Client: The target is a zinc resistance-associated protein from Zhongshania, possibly just one domain of it, and the binder is a nanobody.

Target sequence: MKKFSSIVLLTAALAGFASAPVYAQDAAFGGARLETLTEQLKLTNDQQLKIKALLENYAKEAAVIRDGLIAAQESIRRVNLARLGDADVKRLSREAGRLSSEHTAALLNTQRGFYALLDKGQKQAYNKMRAEALEAAAIMNGK

Starting nanobody: DVQLQASGGGSVQAGGSLRLSCVASQNISDFQFMGWYRQVPGSQRERVALIMGDVILYAGSVEGRFTISRDNAKNSIYLQMNNLKPEDSAVYYCYARGRGDYWGQGTQVTVSS

The two are predicted to dock like this:
Amino acid sequence: MKKFSSIVLLTAALAGFASAPVYAQDAAFGGARLETLTEQLKLTNDQQLKIKALLENYAKEAAVIRDGLIAAQESIRRVNLARLGDADVKRLSREAGRLSSEHTAALLNTQRGFYALLDKGQKQAYNKMRAEALEAAAIMNGK
Amino acid sequence: DVQLQASGGGSVQAGGSLRLSCVASQNISDFQFMGWYRQVPGSQRERVALIMGDVILYAGSVEGRFTISRDNAKNSIYLQMNNLKPEDSAVYYCYARGRGDYWGQGTQVTVSS
Repeated sequence: MKKFSSIVLLTAALAGFASAPVYAQDAAFGGARLETLTEQLKLTNDQQLKIKALLENYAKEAAVIRDGLIAAQESIRRVNLARLGDADVKRLSREAGRLSSEHTAALLNTQRGFYALLDKGQKQAYNKMRAEALEAAAIMNGK
Repeated sequence: DVQLQASGGGSVQAGGSLRLSCVASQNISDFQFMGWYRQVPGSQRERVALIMGDVILYAGSVEGRFTISRDNAKNSIYLQMNNLKPEDSAVYYCYARGRGDYWGQGTQVTVSS
């Protein structure tokens, strides 16, 4: 079954982030799960241990960013519109934006760390997997 | 270089109270948010309470029993824990989000039946 993750690639938005299903967390690795990557890339035991640590670090950081985004959304829901000034709009916008930016950085740094652990042949295989996932996503968005 | 110093853990009987304190090495107004997380062995850390500006979030299991508070003048946050239950037994961590993640050293809370 090649239906892996066109949907997952698009669910990293703020709302998806705050209530992220398992497939949204798998987006850190190009829409694939570690079990699948291990089989398809023939990851060594050492690579698997390092990747698990990377995933654990990402999961911990993503969880606290999600908590912050929930609090930021609550602040926005609770504003007194009659007294909402320019300074408040700037502050609330910057808070939510900074947290979203930090999540994107955590995701990209995790992906970069994963890729750096791969040897040349594994990188070529992974690049092909990513290209196929992007093509699949383009087909799904055409629906 | 941010340091968070947590204190106030201990052992109590069910129904008892404890107050946790966390002192930061810088002005806490510079953090995006601060909070308390807890962890039992074999589980992920979970949010207990979080404070961002005027917004406070609690885990559902502690709402009504725990109160987070902030004292900017003392660069501190606190967690007042009332009506403690054995399920509240965990290592409690102070957390601050700023330019990165800052975690205090854990403080053990043990609630016996």

Where does it sit?

Consultant: On a helical surface of the target, mainly from Glu61 to Ser75 and from Arg98 to Glu102, where charged residues flank small and nonpolar ones. Numbering is sequential along each chain and follows no antibody scheme. Structures and outcomes alike are computed, with nothing measured in a lab.

Client: The starting design is the current lead. What happens with valine in place of Leu50 and phenylalanine in place of Val55, both in its CDR2 loop?

Consultant: Leu50 rests on the target's Asp67, and Val55 on its Ala71, Glu74 and Ser75. Computed binding goes down sharply. Val50 only grazes the target, while Phe55 meets target Ala71, Glu74 and Arg78. The binder's Met52 and Leu57 also lose some packing, so the pair probably disturbs the fit of the loop.

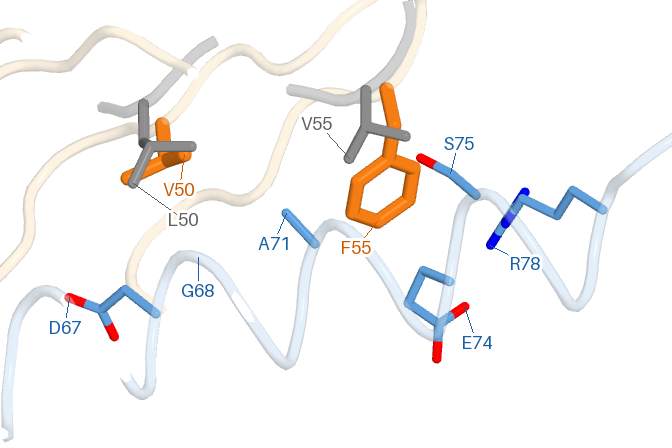
Valine in place of Leu50 and phenylalanine in place of Val55, with old side chains gray, new ones orange, and target residues including Asp67, Ala71, Glu74 and Arg78 blue. Throughout, dashed lines are the polar contacts of just the one model drawn; the description keeps to bonds found in a majority of the models.

Client: And serine in place of Asp54?

Consultant: This CDR2 aspartate just brushes the target's Arg78. With serine, computed binding goes down. Ser54 has no consistent partner, and a weak attraction between opposite charges may be what is lost.

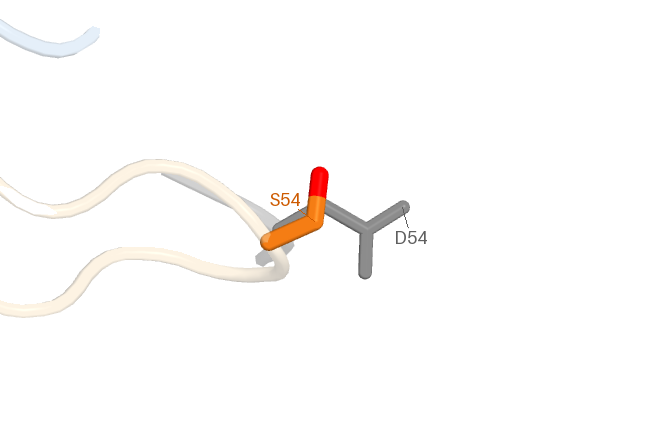
Serine in place of Asp54, with no target residue near enough to draw.

Client: What about leucine in place of Arg97, in CDR3?

Consultant: Arg97 forms salt bridges with the target's Glu61 and Glu102 and lies against its Ile65. The change sends computed binding far down. Leu97 merely skims target Leu99, and likely lacks both the reach and the charge to engage the glutamates.

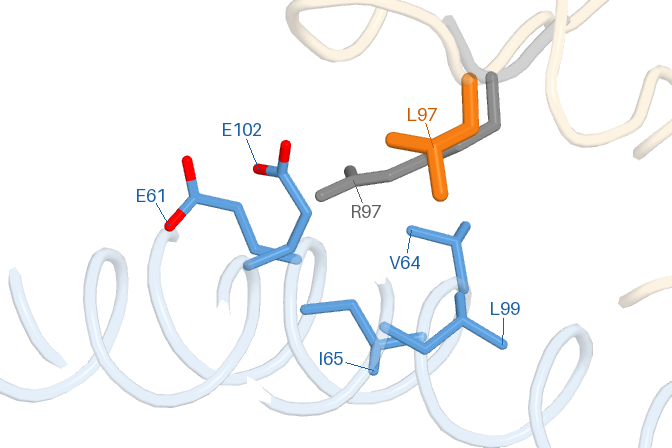
Leucine in place of Arg97, with target Glu61, Ile65, Leu99 and Glu102.

Client: Glutamate in place of Gln32, together with phenylalanine in place of Leu57?

Consultant: Gln32, in CDR1, touches the target's Leu99, and Leu57, in CDR2, covers its Ile70 and Ala71. Computed binding goes down a long way, and the nanobody has no reliable placement. An acid near target glutamates or an oversized ring could be responsible, but the trial cannot separate them.

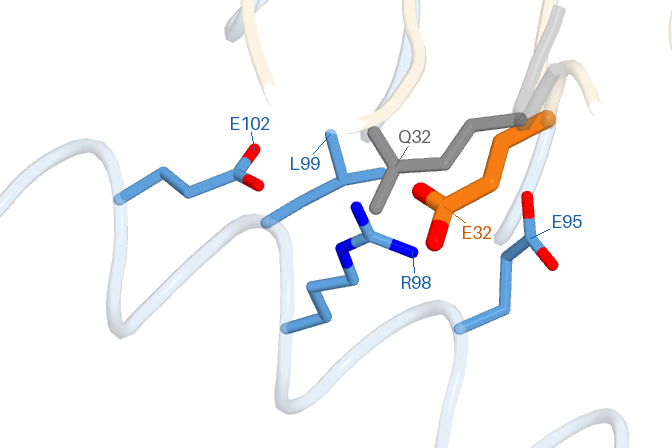
Glutamate in place of Gln32, overlaid on the earlier pose near target Glu95, Leu99 and Glu102.

Client: How does asparagine in place of Leu50 fare?

Consultant: This replaces the leucine lying against target Asp67, and computed binding goes down steeply. No dependable arrangement emerges. Asparagine is similar in size but polar, which suggests that nonpolar packing matters here, even beside a charged residue.

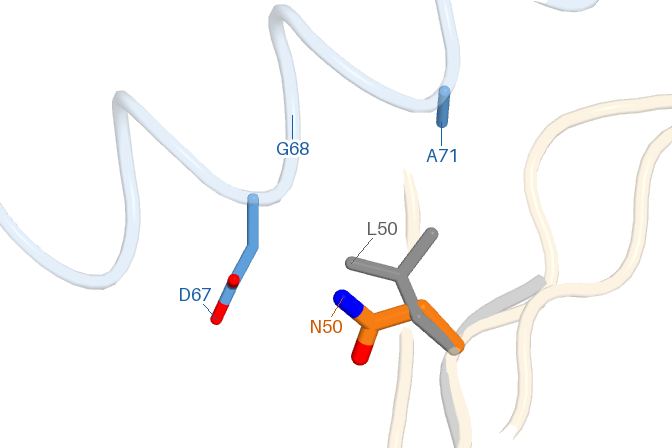
Asparagine in place of Leu50, overlaid on the earlier pose near target Asp67, Gly68 and Ala71.

Client: And tyrosine in place of Met52?

Consultant: Met52, in CDR2, lies across the target's Gly68, Ala71 and Ala72. Computed binding holds about level, so methionine stays. Tyr52 covers the same patch and adds a hydrogen bond to target Glu95. Those small residues seem to leave room for a ring, while the new bond may only repay the cost of displacing water.

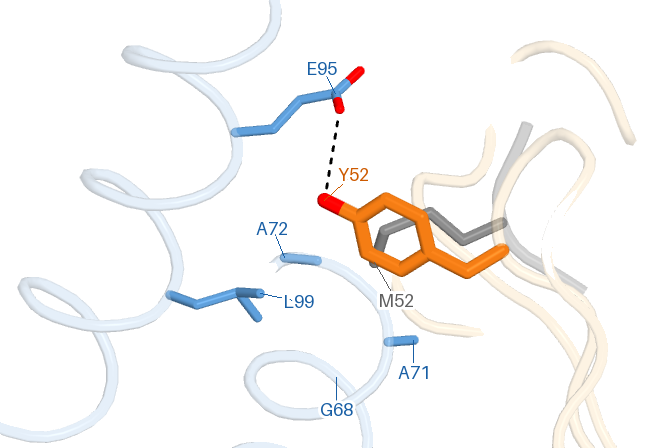
Tyrosine in place of Met52, with target Gly68, Ala71, Ala72 and Glu95.

Client: What does threonine in place of Leu50 do?

Consultant: The contact at stake is again with target Asp67. Computed binding goes down heavily. The nanobody settles differently, with Thr50 against target Glu135. A shorter, more polar side chain apparently cannot supply leucine's packing at the original site.

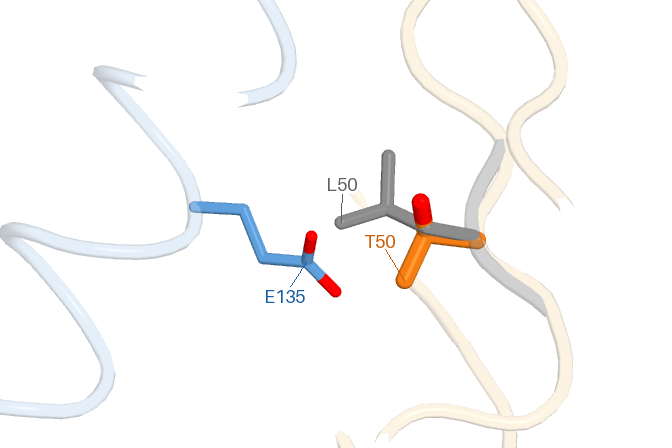
Threonine in place of Leu50 beside target Glu135, with the old binder overlaid on the new pose.

Client: Suppose there is aspartate in place of Gln32 and leucine in place of Arg97.

Consultant: Gln32 meets target Leu99, while Arg97 bridges target Glu61 and Glu102. Computed binding goes far down, leaving the placement uncertain. Leu97 is already damaging alone, so this says little about the aspartate.

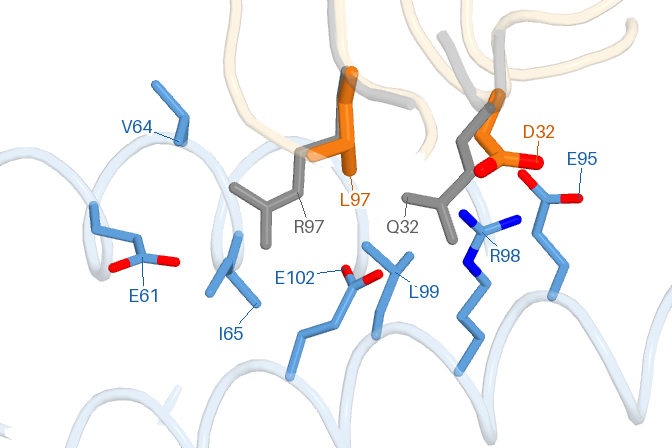
Aspartate in place of Gln32 and leucine in place of Arg97, overlaid on the earlier pose near target Glu61, Leu99 and Glu102.

Client: Tyrosine in place of Met52, with arginine in place of Tyr95?

Consultant: Met52 covers the patch around target Ala71, and Tyr95, in CDR3, sits on target Val64. Computed binding goes down markedly, with no trustworthy pose. Since Tyr52 alone is tolerated, suspicion falls on the arginine, which would put a charge against a nonpolar valine.

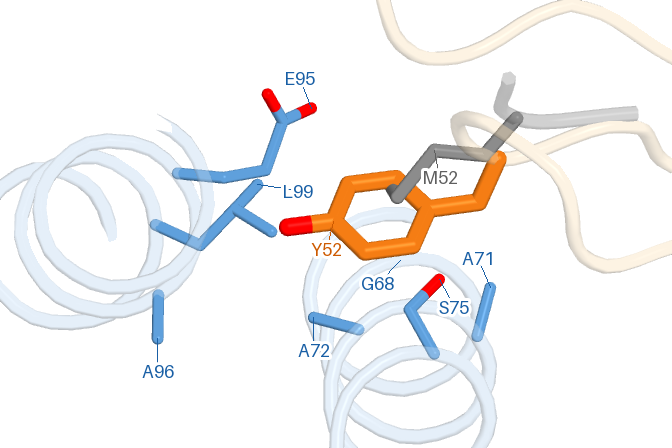
Tyrosine in place of Met52, overlaid on the earlier pose near target Gly68, Ala71, Ala72 and Glu95.

Client: What about methionine in place of Arg97?

Consultant: That removes the arginine paired with target Glu61 and Glu102. Down goes computed binding, by a wide margin. Met97 ends up on target Leu117, and the binder's Gly98 loses its backbone hydrogen bond to target Arg98. As with leucine, the missing positive charge is the likely cause, and a flexible chain does not make up for it.

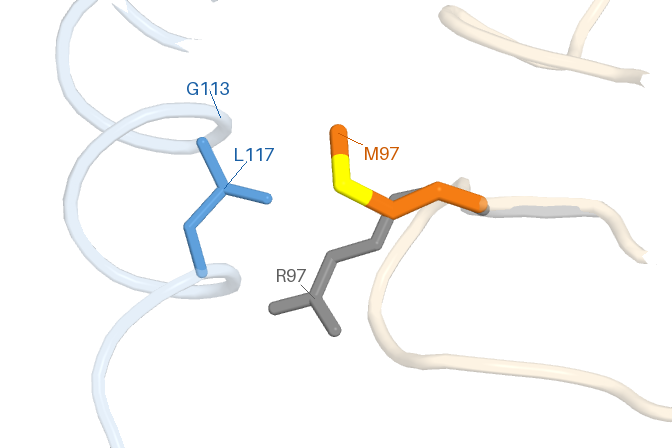
Methionine in place of Arg97 near target Gly113 and Leu117, with the old binder overlaid on the new pose.

Client: And alanine in place of Phe33, in CDR1?

Consultant: Phe33 lies over the target's Gly68. Computed binding goes down drastically, and the nanobody finds no clear position. Glycine has no side chain, so it probably leaves a hollow on the helix that a ring can fill and a methyl group cannot.

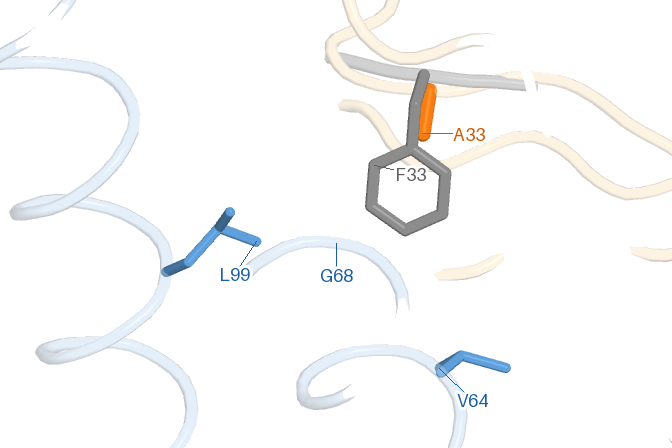
Alanine in place of Phe33, overlaid on the earlier pose near target Val64, Gly68 and Leu99.

Client: How about isoleucine in place of both Leu57 and Asp101?

Consultant: Leu57 touches target Ile70 and Ala71, while Asp101, in CDR3, sits near the like charge of target Glu61. Together the changes take computed binding far down, and the new contacts are too uncertain to read. Any relief of repulsion seems outweighed, perhaps by isoleucine's branching close to the backbone at either position.

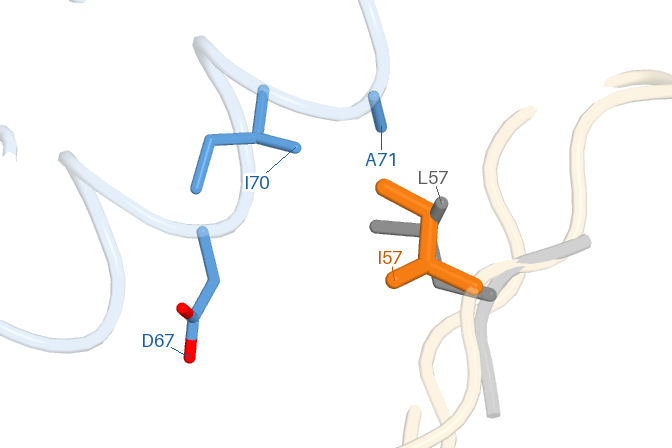
Isoleucine in place of Leu57, with target Asp67, Ile70 and Ala71.

Client: Asparagine in place of Gln32, plus tryptophan in place of Tyr95?

Consultant: The old residues touch target Leu99 and Val64, respectively. Computed binding goes down greatly, with no settled pose. Tryptophan may crowd the valine, or asparagine may fall short of its partner, but neither is tested alone.

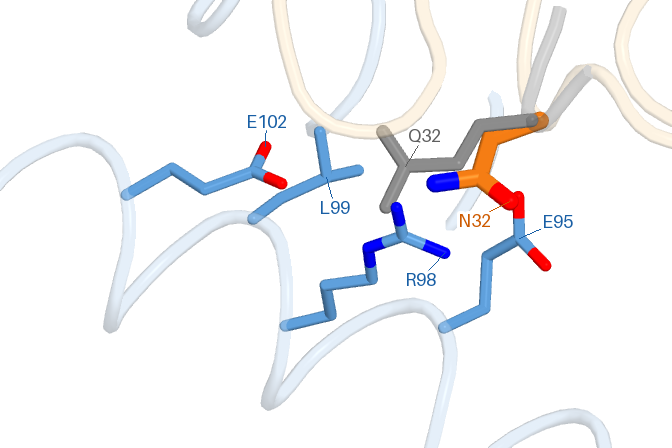
Asparagine in place of Gln32, overlaid on the earlier pose near target Arg98, Leu99 and Glu102.

Client: What happens with leucine in place of Tyr95?

Consultant: The tyrosine rests against target Val64. Computed binding goes up, and this design becomes the current lead. Leu95 keeps that contact, and the binder's Phe33 and Asp101 now reach the same valine. A smaller nonpolar side chain plausibly lets its neighbours close in, which arginine or tryptophan might not allow.

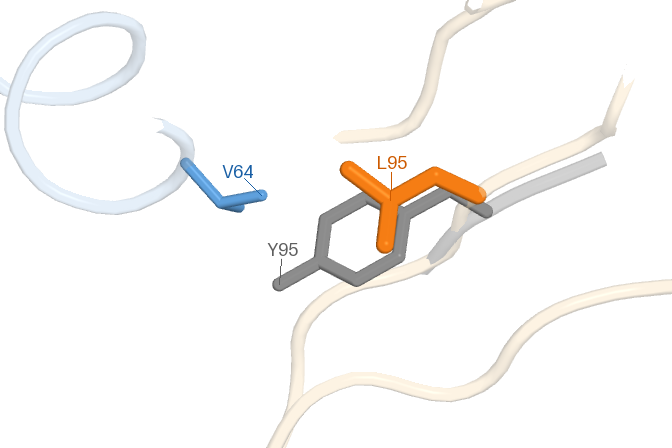
Leucine in place of Tyr95, with target Val64.

Client: Keeping Leu95, what about serine in place of Gly98 and glycine in place of Arg99?

Consultant: In CDR3, Gly98 makes a backbone hydrogen bond to the target's Arg98, which the binder's Arg99 lightly touches. The pair moves computed binding up, and both changes join the current lead. Ser98 only brushes target Arg98, and Gly99 skims that residue and target Glu61 and Glu102. These contacts do not explain the gain. Less repulsion between arginines or a shift in loop flexibility might, but neither change can be credited alone.

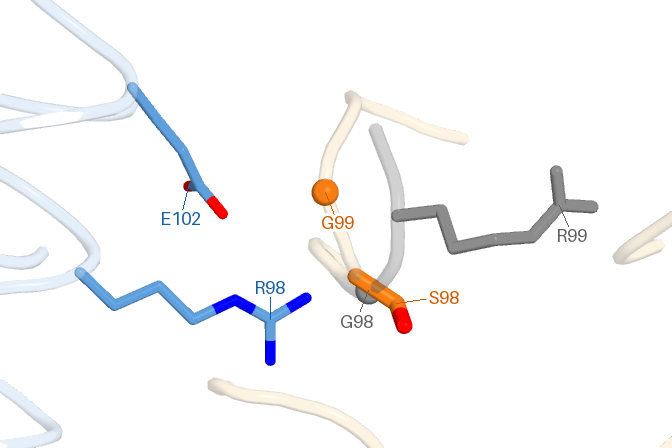
Serine in place of Gly98 and glycine in place of Arg99, with target Arg98 and Glu102.

Client: From there, arginine in place of Leu50 and serine in place of Val55?

Consultant: Leu50 contacts target Asp67, and Val55 nestles among target Ala71, Glu74 and Ser75. Computed binding goes down severely, with no convincing placement. Arginine could in principle pair with the aspartate, but the binder's Arg47 already does, and both changes probably sacrifice nonpolar packing.

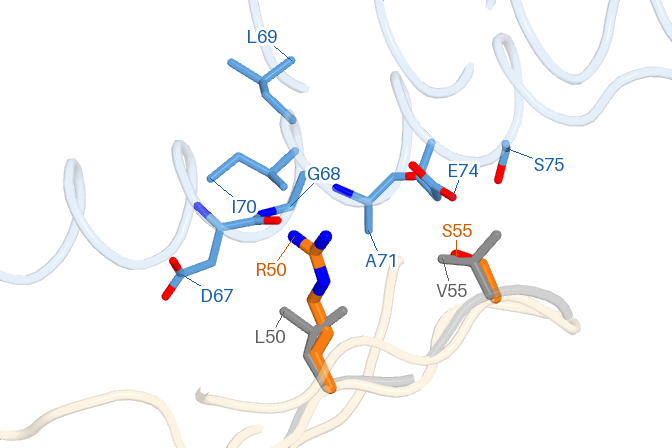
Arginine in place of Leu50 and serine in place of Val55, overlaid on the earlier pose near target Asp67, Ala71, Glu74 and Ser75.

Client: And proline in place of Leu50, with tyrosine in place of Asp54?

Consultant: In the current lead, Leu50 still leans on target Asp67, while Asp54 has no lasting contact. Computed binding goes a long way down. The nanobody relocates, putting Pro50 on target Met140 and Tyr54 against target Thr36 and Met129, with a hydrogen bond to the latter's backbone. Proline may distort its strand as well as removing leucine's packing, though the tyrosine's share is unknown.

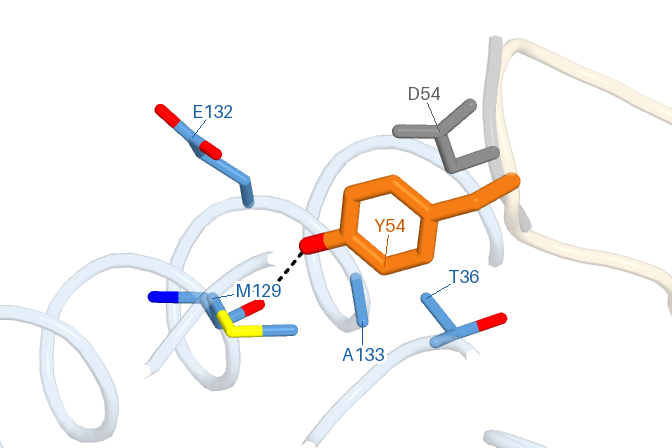
Tyrosine in place of Asp54 near target Thr36 and Met129, with the old binder overlaid on the new pose.

Client: Which design is best overall?

Consultant: The one with leucine in place of Tyr95, serine in place of Gly98 and glycine in place of Arg99. Its computed binding is up from the start, and its interface is predicted with moderate confidence.

Final nanobody: DVQLQASGGGSVQAGGSLRLSCVASQNISDFQFMGWYRQVPGSQRERVALIMGDVILYAGSVEGRFTISRDNAKNSIYLQMNNLKPEDSAVYYCLARSGGDYWGQGTQVTVSS

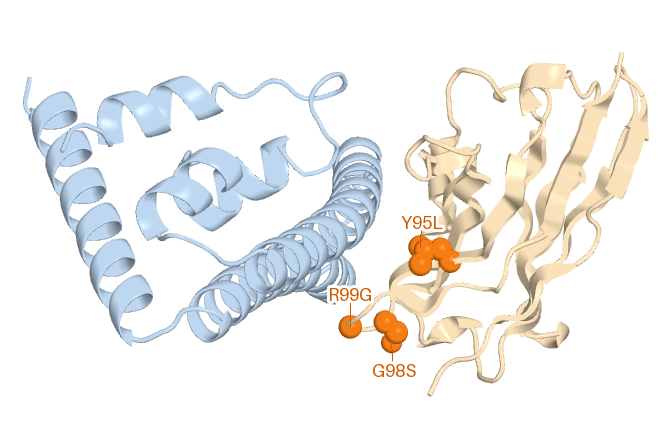
The whole final complex, with the target pale blue, the binder pale orange, and side chains that differ from the start as orange spheres.

Client: So what does this target want from a binder?

Consultant: The predictions favor close nonpolar packing along the target's helix from Val64 to Ser75, with a positive charge beside it. On the binder, that means arginine at 97 for target Glu61 and Glu102, a large side chain like phenylalanine at 33 over target Gly68, and leucine at 50 against target Asp67. Leucine is preferred to tyrosine at 95 for target Val64, while either methionine or tyrosine serves at 52.

The binder's Ser98 and Gly99 are favored as a pair, and aspartate is preferred to serine at 54. Its Gln32, Val55, Leu57 and Asp101 all make contacts, Gln32 now with target Arg98 and Glu102, but they are changed only in combinations. Its framework residues Tyr37, Arg47 and Trp103 hold the area around target Val64 and Asp67 and remain untested.

The predictions argue against removing the charge at binder position 97, shrinking 33, or making 50 shorter or polar, and more tentatively against bulk or charge at 95.